The binder covered a largely helical surface on a bacterial DUF4136 domain-containing protein, where isoleucine, methionine and a loop phenylalanine lay among polar and charged side chains. It was a minibinder of 68 residues that met this target through two helices. All structures here were computed, so every effect on binding should be read as a prediction rather than a measurement.

Target sequence: MKNALPIVFFSASILLAGCGPSTRLVSSWNPKENVAKSYDKLAVAVLFPSISNRMITEEALTESLKSNNIKAVQTFDTFPLAGKAKEILSIAKKPEELKEKVKQKVIENKIDALMIVTLFDKKTEQRYVEGSGFTLGGTGFYGNGYYGNTYYGNLSPSYPGGSYYDYYTYSAYTISKPGYYVEDVIYYAECNLYDIASEKLIWTGQTKTVNLSSIEKEAAKFATIIANTLIEKNILIP

Starting binder sequence: MSESESKKIEFVKYLIKKKDPVKDYEDFYEKYKKKLKAFIQEYGDYSDEEIYEKAKELYELYKKLKNR

Modelled complex:
């Protein structure tokens, strides 16, 4: 009896939030063997074409993580592809060099967790869970729902998965391609969290932003959603 | 307006929104050194000395836009 009231109230709140906010979490995933972990240095790399938007979003993410006592740092000034068009084009043409540079930066900065955020267009927004009856390349959407739904999410069906340096390189190629764009009305971001020692993806989440009117306000909402979800889902502990 | 000039304005507006007091160029440069370096290196591989000189253009834009 007591436990039924909180569940009903929570479900109603989710429905209202889904109708109201300009930025919301649309799907997320973590491994079945989820073990909460504390990190000494979690680096945040926001791979956006605009360096200013990278700085704003990394600042928002690290502030939200720090307010939850997570030791987080920005990377706009230390990691390759600091939102720079020339660097992106140069490095993205040499993918193995970028992978090695990312690994080197992780070691040099003593990073033990890496959060990678990338902006993607709606052509790559589809994600599939094999057990849902949904196939790669279909017209479906992210996973089997939101909040607690479990699936492995990627930016495209052709992305093989792998380690943080593979995803970093894939994301850099995605934002550096000729003709890359972000729609004016709807924006999707994918946030991947990697454990450096094991090279495993330990959480992924995808957000949808409708009618981006202020990057500062939407970055703050995004950061709050990500940080709270990671704590509530017991992915990260102080 | 070129894409390069549009990105300079976007970046400078971001710095203005931080609402830090800024007395002169040296103060601007020291407060925003990491951000200035990251932005300017988007357009080339520059030494710290070259970055310092190139940031003066951004400081002039900063003063111009802050006074609007």
């Amino acid at each position: 009896m007591k436990n039924a009231l909180p569940i009903v109230f929570f479900s109603a709140s989710i429905l209202l939030a889904g109708c109201g906010p300009s930025t919301r979490l649309v799907s997320s995933w973590n491994p079945k063997e989820n073990v909460a972990k504390s990190y000494d240095k979690l680096a945040v790399a926001v791979l956006f074409p605009s360096i200013s938007n990278r700085m704003i979003t990394e600042e928002a993410l690290t502030e939200s993580l720090k307010s939850n006592n997570i030791k987080a740092v920005q990377t706009f000034d230390t990691f390759p592809l600091a939102g720079k068009a020339k660097e992106i084009l140069s490095i993205a043409k040499k993918p193995e060099e970028l992978k090695e540079k990312v690994k080197q930066k992780v070691i040099e900065n003593k990073i033990d967790a890496l959060m990678i955020v990338t902006l993607f267009d709606k052509k790559t927004e589809q994600r599939y869970v094999e057990g849902s009856g949904f196939t790669l390349g279909g017209t479906g959407f992210y996973g089997n729902g939101y909040y607690g739904n479990t699936y492995y999410g990627n930016l495209s069906p052709s992305y093989p998965g792998g380690s943080y340096y593979d995803y970093y390189t894939y994301s850099a190629y995605t934002i550096s391609k000729p003709g890359y764009y972000v729609e004016d009305v709807i924006y999707y971001a994918e946030c991947n969290l990697y454990d450096i020692a094991s090279e495993k993806l330990i959480w992924t989440g995808q957000t949808k932003t409708v009618n981006l009117s202020s990057i500062e306000k939407e970055a703050a909402k995004f950061a709050t959603i990500i940080a709270n979800t990671l704590i509530e889902k017991n992915i990260l502990i102080p | 307006m070129s894409e390069s000039e549009s990105k300079k304005i976007e970046f400078v507006k971001y710095l203005i929104k931080k609402k830090d007091p800024v007395k002169d160029y040296e103060d601007f440069y020291e407060k925003y050194k990491k951000k200035l370096k990251a932005f300017i290196q988007e357009y080339g591989d520059y030494s710290d000395e070259e970055i310092y000189e190139k940031a003066k253009e951004l400081y002039e834009l900063y003063k111009k836009l802050k006074n609007r």

On the binder's first helix, Phe11 and Tyr14 lay against target Met55, while Lys17 and Lys18 paired with target Glu216 and Glu59, respectively. On its second helix, Lys34, Lys35 and Ala38 gathered around target Phe76, and Phe39 met target Ile51. Each variant was made from, and compared with, the best design so far, called the parent.

## Variant 1: A38L and Q41N

Binder Ala38 rested on target Phe76, and Gln41 grazed target Lys84. In the A38L/Q41N variant, predicted binding was far weaker than in the parent. Leu38 touched target Ile51, Met55, Phe76, Asp77 and Ala82, while Asn41 still grazed Lys84. Contacts shifted elsewhere, and binder Glu10 lost its hydrogen bond to target Ser50. The larger leucine may have displaced the binder, although its effect was not separated from that of Q41N.

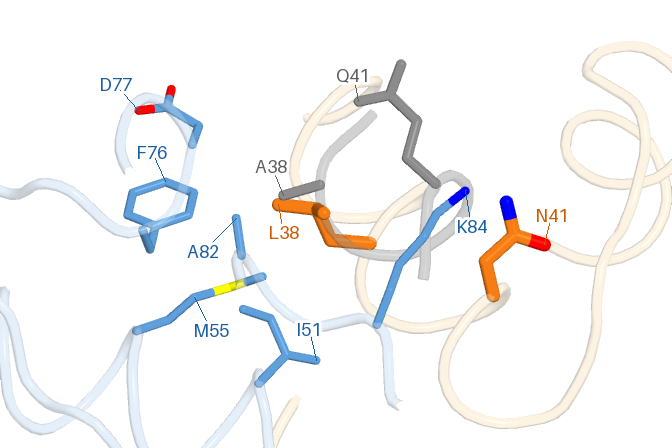
A38L and Q41N near target Ile51, Met55, Phe76 and Lys84, with old side chains in gray, new ones in orange and target residues in blue. Each close-up shows one of several predicted models, with close polar atoms joined by dashes; the discussion ignores those that don't recur across predictions.

## Variant 2: K17S

Binder Lys17 formed a salt bridge with target Glu216. K17S produced tighter predicted binding and was carried forward. Ser17 had no lasting target contact, but binder Glu42 left target Lys84 and formed a backbone hydrogen bond with Gly83, while binder Asp45 reached target Lys86. Exposed salt bridges often contribute little because water competes for both charges, and releasing this one may have let the second helix settle better.

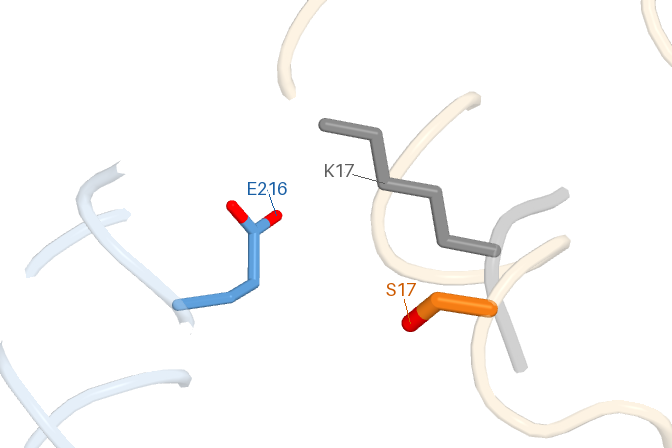
K17S beside target Glu216.

## Variant 3: F11I and K18L

Binder Phe11 lay against target Met55, and Lys18 paired with target Glu59. Compared with the parent, the binder carrying F11I and K18L showed a loss of predicted affinity. Ile11 still contacted Met55, but Leu18 only brushed Glu59. Either the lost charge pair or the exchange of a broad ring for a smaller, branched side chain could have been responsible.

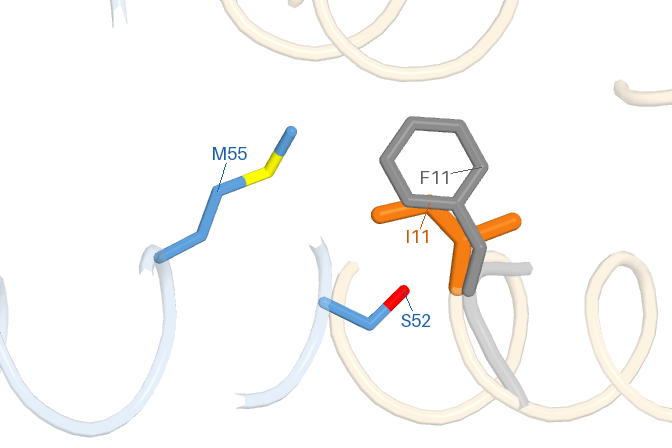
F11I with target Ser52 and Met55.

## Variant 4: Q41E

In this parent, binder Gln41 rested against target Gly83. The modelled effect of Q41E on binding was detrimental. Glu41 traded that contact for a salt bridge with target Lys84, which perhaps failed to repay the lost packing and the cost of drawing a charge partly out of water.

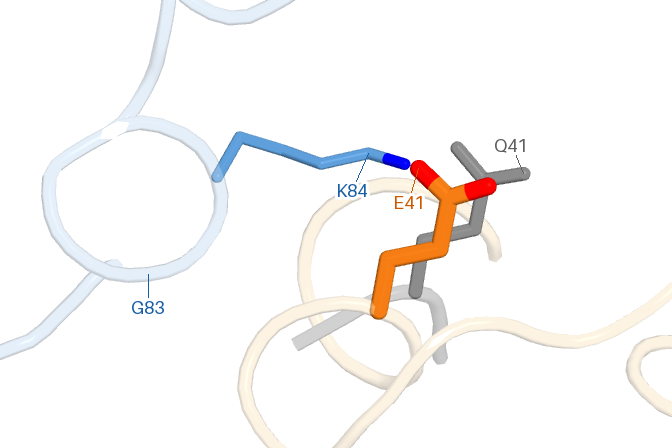
Q41E with target Gly83 and Lys84.

## Variant 5: K35Y and E42S

Binder Lys35 lay across target Met55 and Phe76, while Glu42 touched target Ile51 and Gly83 and shared a backbone hydrogen bond with the latter. Predicted binding of the K35Y/E42S variant was improved, and it became the parent.

Tyr35 kept both of the lysine's partners, and Ser42 retained the Ile51 contact and the hydrogen bond, although binder Lys34 lost a salt bridge to target Asp77. An aromatic ring plausibly suited methionine and phenylalanine better than lysine did, and a bond between backbones needs no long side chain. Neither substitution was tested alone.

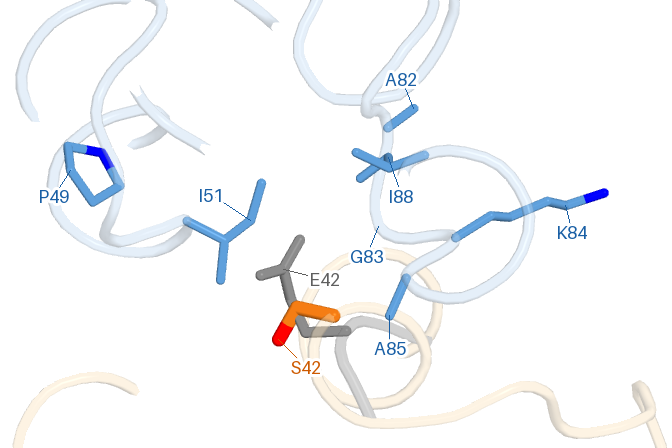
E42S among target Pro49, Ile51, Gly83 and Lys84.

## Variant 6: F11L and Q41R

Binder Phe11 contacted target Met55, and Gln41 now lay against target Gly83 and Lys84, with a backbone hydrogen bond to Ala85. Against the parent, the F11L/Q41R variant lost heavily on predicted affinity. Leu11 only skimmed target Ser52 and Met55, and Arg41 found no stable partner. Both helices thus gave up packing, which probably explained the loss, though the share of each was unknown.

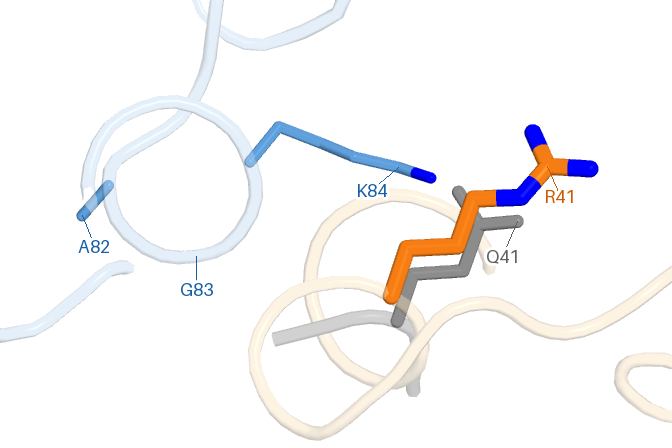
Q41R beside target Ala82, Gly83 and Lys84.

## Variant 7: Q41E in a different parent

Q41E was made again, this time where binder Gln41 engaged target Gly83, Lys84 and Ala85. In this variant, computed binding was about as strong as in the parent, which was retained. Glu41 touched only target Lys84. The contacts did not explain why the earlier penalty disappeared, but the two results showed that a substitution's effect can depend on the surrounding sequence.

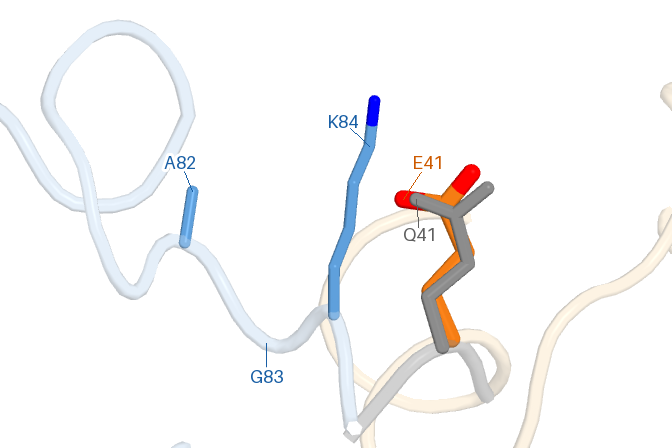
Q41E beside target Ala82, Gly83 and Lys84.

## Variant 8: A38M

Binder Ala38 sat against target Ile51 and Phe76. A38M produced much weaker predicted binding, and the variant could not be placed reliably on the target. Together with the earlier leucine variant, this single substitution suggested that the helix approached the target too closely here to accommodate much more than a methyl group.

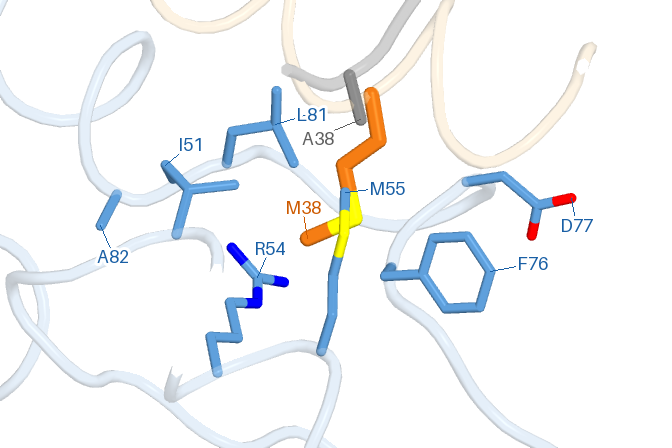
A38M among target Ile51, Arg54, Met55 and Phe76.

## Variant 9: Q41I

Binder Gln41 bordered the target segment from Gly83 to Ala85. Relative to the parent, the binder carrying Q41I showed a loss of computed affinity. Ile41 touched target Leu81 instead, and the backbone hydrogen bond to Ala85 was gone. Isoleucine branches close to the backbone and may have fitted this segment less well than the flexible, polar glutamine.

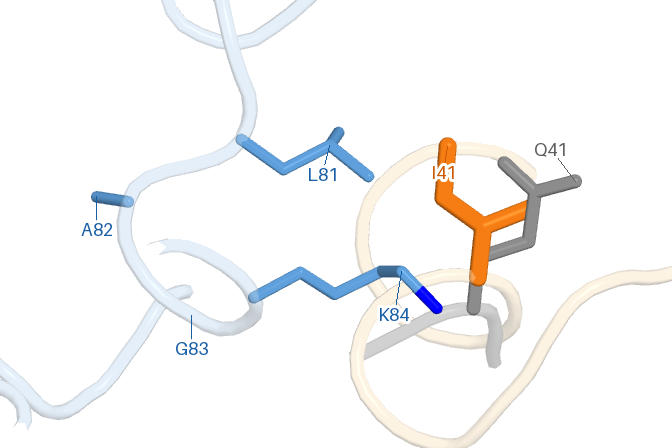
Q41I with target Leu81, Ala82, Gly83 and Lys84.

## Variant 10: Y14F and Y35K

Binder Tyr14 lay against target Met55, Ile56 and Glu59 and hydrogen-bonded to that glutamate, while Tyr35 covered target Met55 and Phe76. The predicted effect of Y14F with Y35K on binding was unfavorable. Both new residues kept the same packing partners, and binder Lys34 regained its salt bridge to target Asp77, but Phe14 lacked the hydroxyl needed for the hydrogen bond. That loss, the removal of the ring at position 35, or both could have accounted for the result.

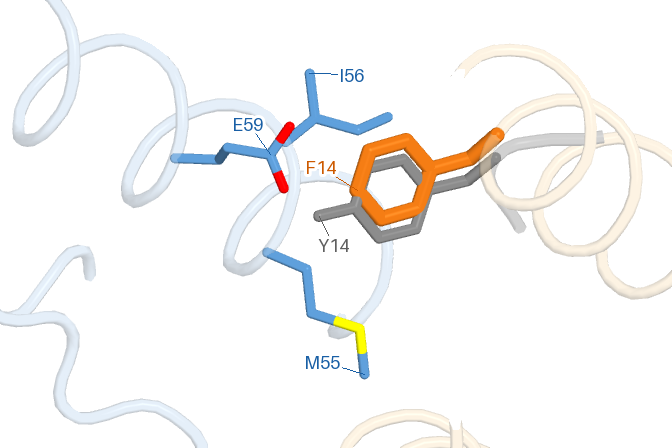
Y14F against target Met55, Ile56 and Glu59.

## Variant 11: Y35W and Q41Y

Binder Tyr35 contacted target Met55 and Phe76, and Gln41 adjoined target Gly83 through Ala85. Predicted binding of the Y35W/Q41Y variant was severely impaired. No dependable arrangement of the complex emerged, so new contacts could not be assigned. Both substitutions added bulk, making crowding at either site a possible cause.

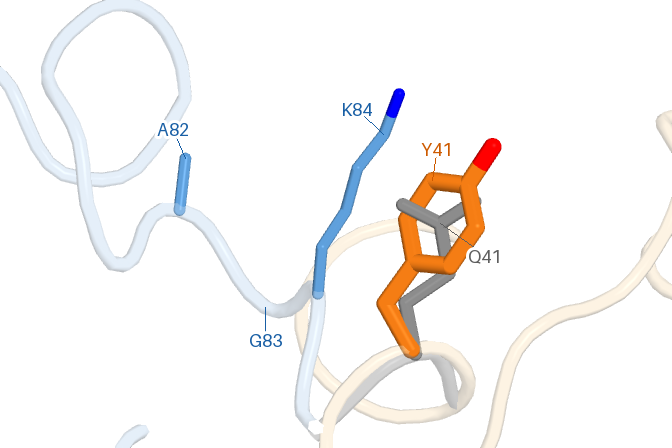
Q41Y, with the variant laid onto the parent's pose, beside target Ala82, Gly83 and Lys84.

## Variant 12: Y14S

Binder Tyr14 spanned target Met55, Ile56 and Glu59. Against the parent, the Y14S variant lost by a wide margin on predicted affinity. Ser14 touched only Ile56. Although serine also carries a hydroxyl, it was apparently too short to reach Glu59 or to replace the ring's cover over the hydrophobic surface.

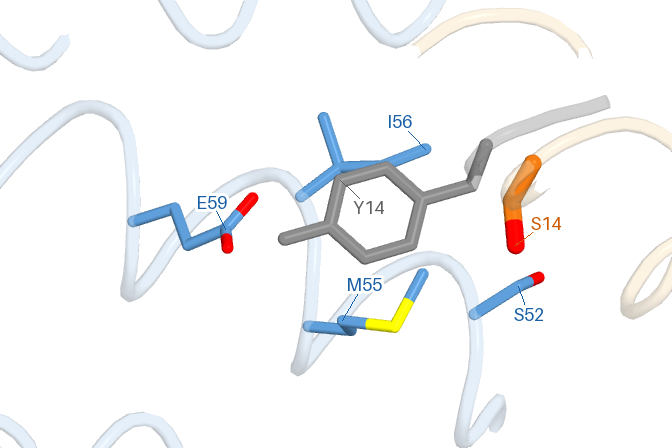
Y14S with target Ser52, Met55, Ile56 and Glu59.

## Variant 13: E10H and D45S

Binder Glu10 touched target Ser52, and Asp45, in a binder loop, touched target Lys86. In the E10H/D45S variant, predicted binding was stronger than in the parent, and both substitutions were kept. His10 formed a hydrogen bond with target Asn53, whereas Ser45 had no persistent contact. Histidine can donate or accept a hydrogen bond, which suits an asparagine amide, so the new bond was a plausible source of the gain. A contribution from D45S could not be excluded.

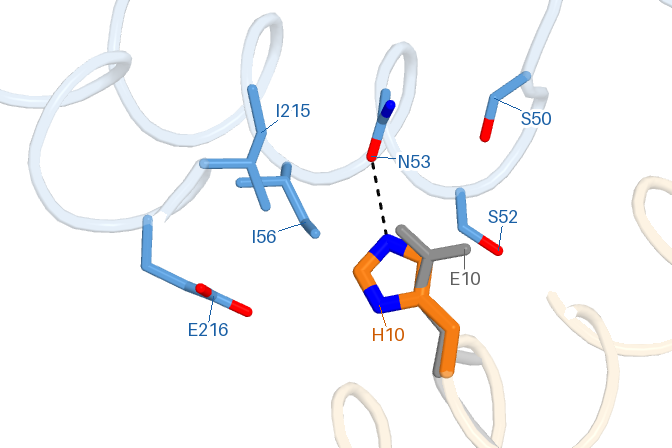
E10H near target Ser50, Ser52, Asn53 and Glu216.

## Variant 14: E3L and K7Y

Neither Glu3 nor Lys7, on the binder's first helix, consistently touched the target. Together, E3L and K7Y produced far weaker predicted binding. The new side chains made no lasting contact either, although binder His10 gained contacts with target Ile56 and Glu216, and binder Ala38 with target Ile51. These changes did not explain the loss.

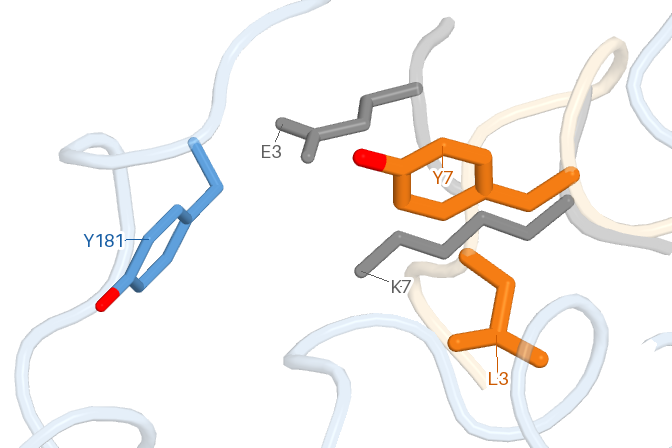
E3L and K7Y with target Tyr181.

## Variant 15: K7F and A38F

Binder Lys7 had no regular target partner, and Ala38 rested on target Phe76. Compared with the parent, the binder carrying K7F and A38F showed a large loss of predicted affinity, and its position on the target was uncertain. Crowding at position 38 would agree with the leucine and methionine results, but K7F may also have contributed.

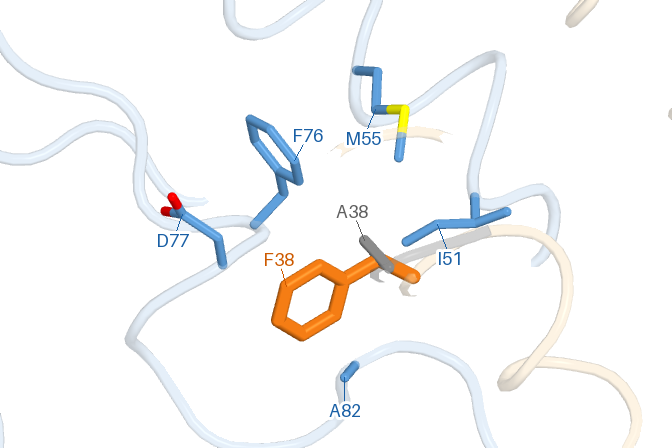
A38F among target Ile51, Met55, Phe76, Asp77 and Ala82.

## The resulting design

The best design was variant 13, which carried E10H, K17S, K35Y, E42S and D45S. It was predicted to bind far better than the starting binder, and its interface was modelled with confidence.

Final binder sequence: MSESESKKIHFVKYLISKKDPVKDYEDFYEKYKKYLKAFIQSYGSYSDEEIYEKAKELYELYKKLKNR

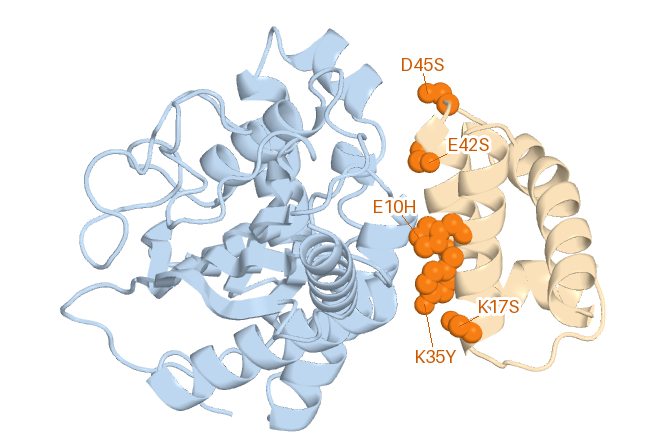
The whole final complex, with the target in pale blue, the binder in pale orange and side chains that differ from the start as orange spheres.

The predictions favored aromatic cover for the target's hydrophobic patch of Ile51, Met55, Ile56 and Phe76, supplied by binder Phe11, Tyr14, Tyr35 and Phe39. The evidence was clearest for Tyr14, whereas Phe39 was never varied. Around this patch they favored polar residues, with binder Tyr14 and Lys18 engaging target Glu59, His10 bonding to target Asn53, and Lys34 lying beside target Phe76 and Asp77. Near target Gly83 and Lys84, the preferred design had a small serine at binder position 42 and glutamine at 41, where no replacement did better.

The predictions argued against enlarging binder Ala38 or shortening Tyr14. Less certainly, because the substitutions came in pairs, they also disfavored aliphatic residues at position 11 and aromatic ones at position 7. Salt bridges alone were a poor guide, since predicted binding improved when serine removed one at position 17 and worsened when glutamate formed one at position 41.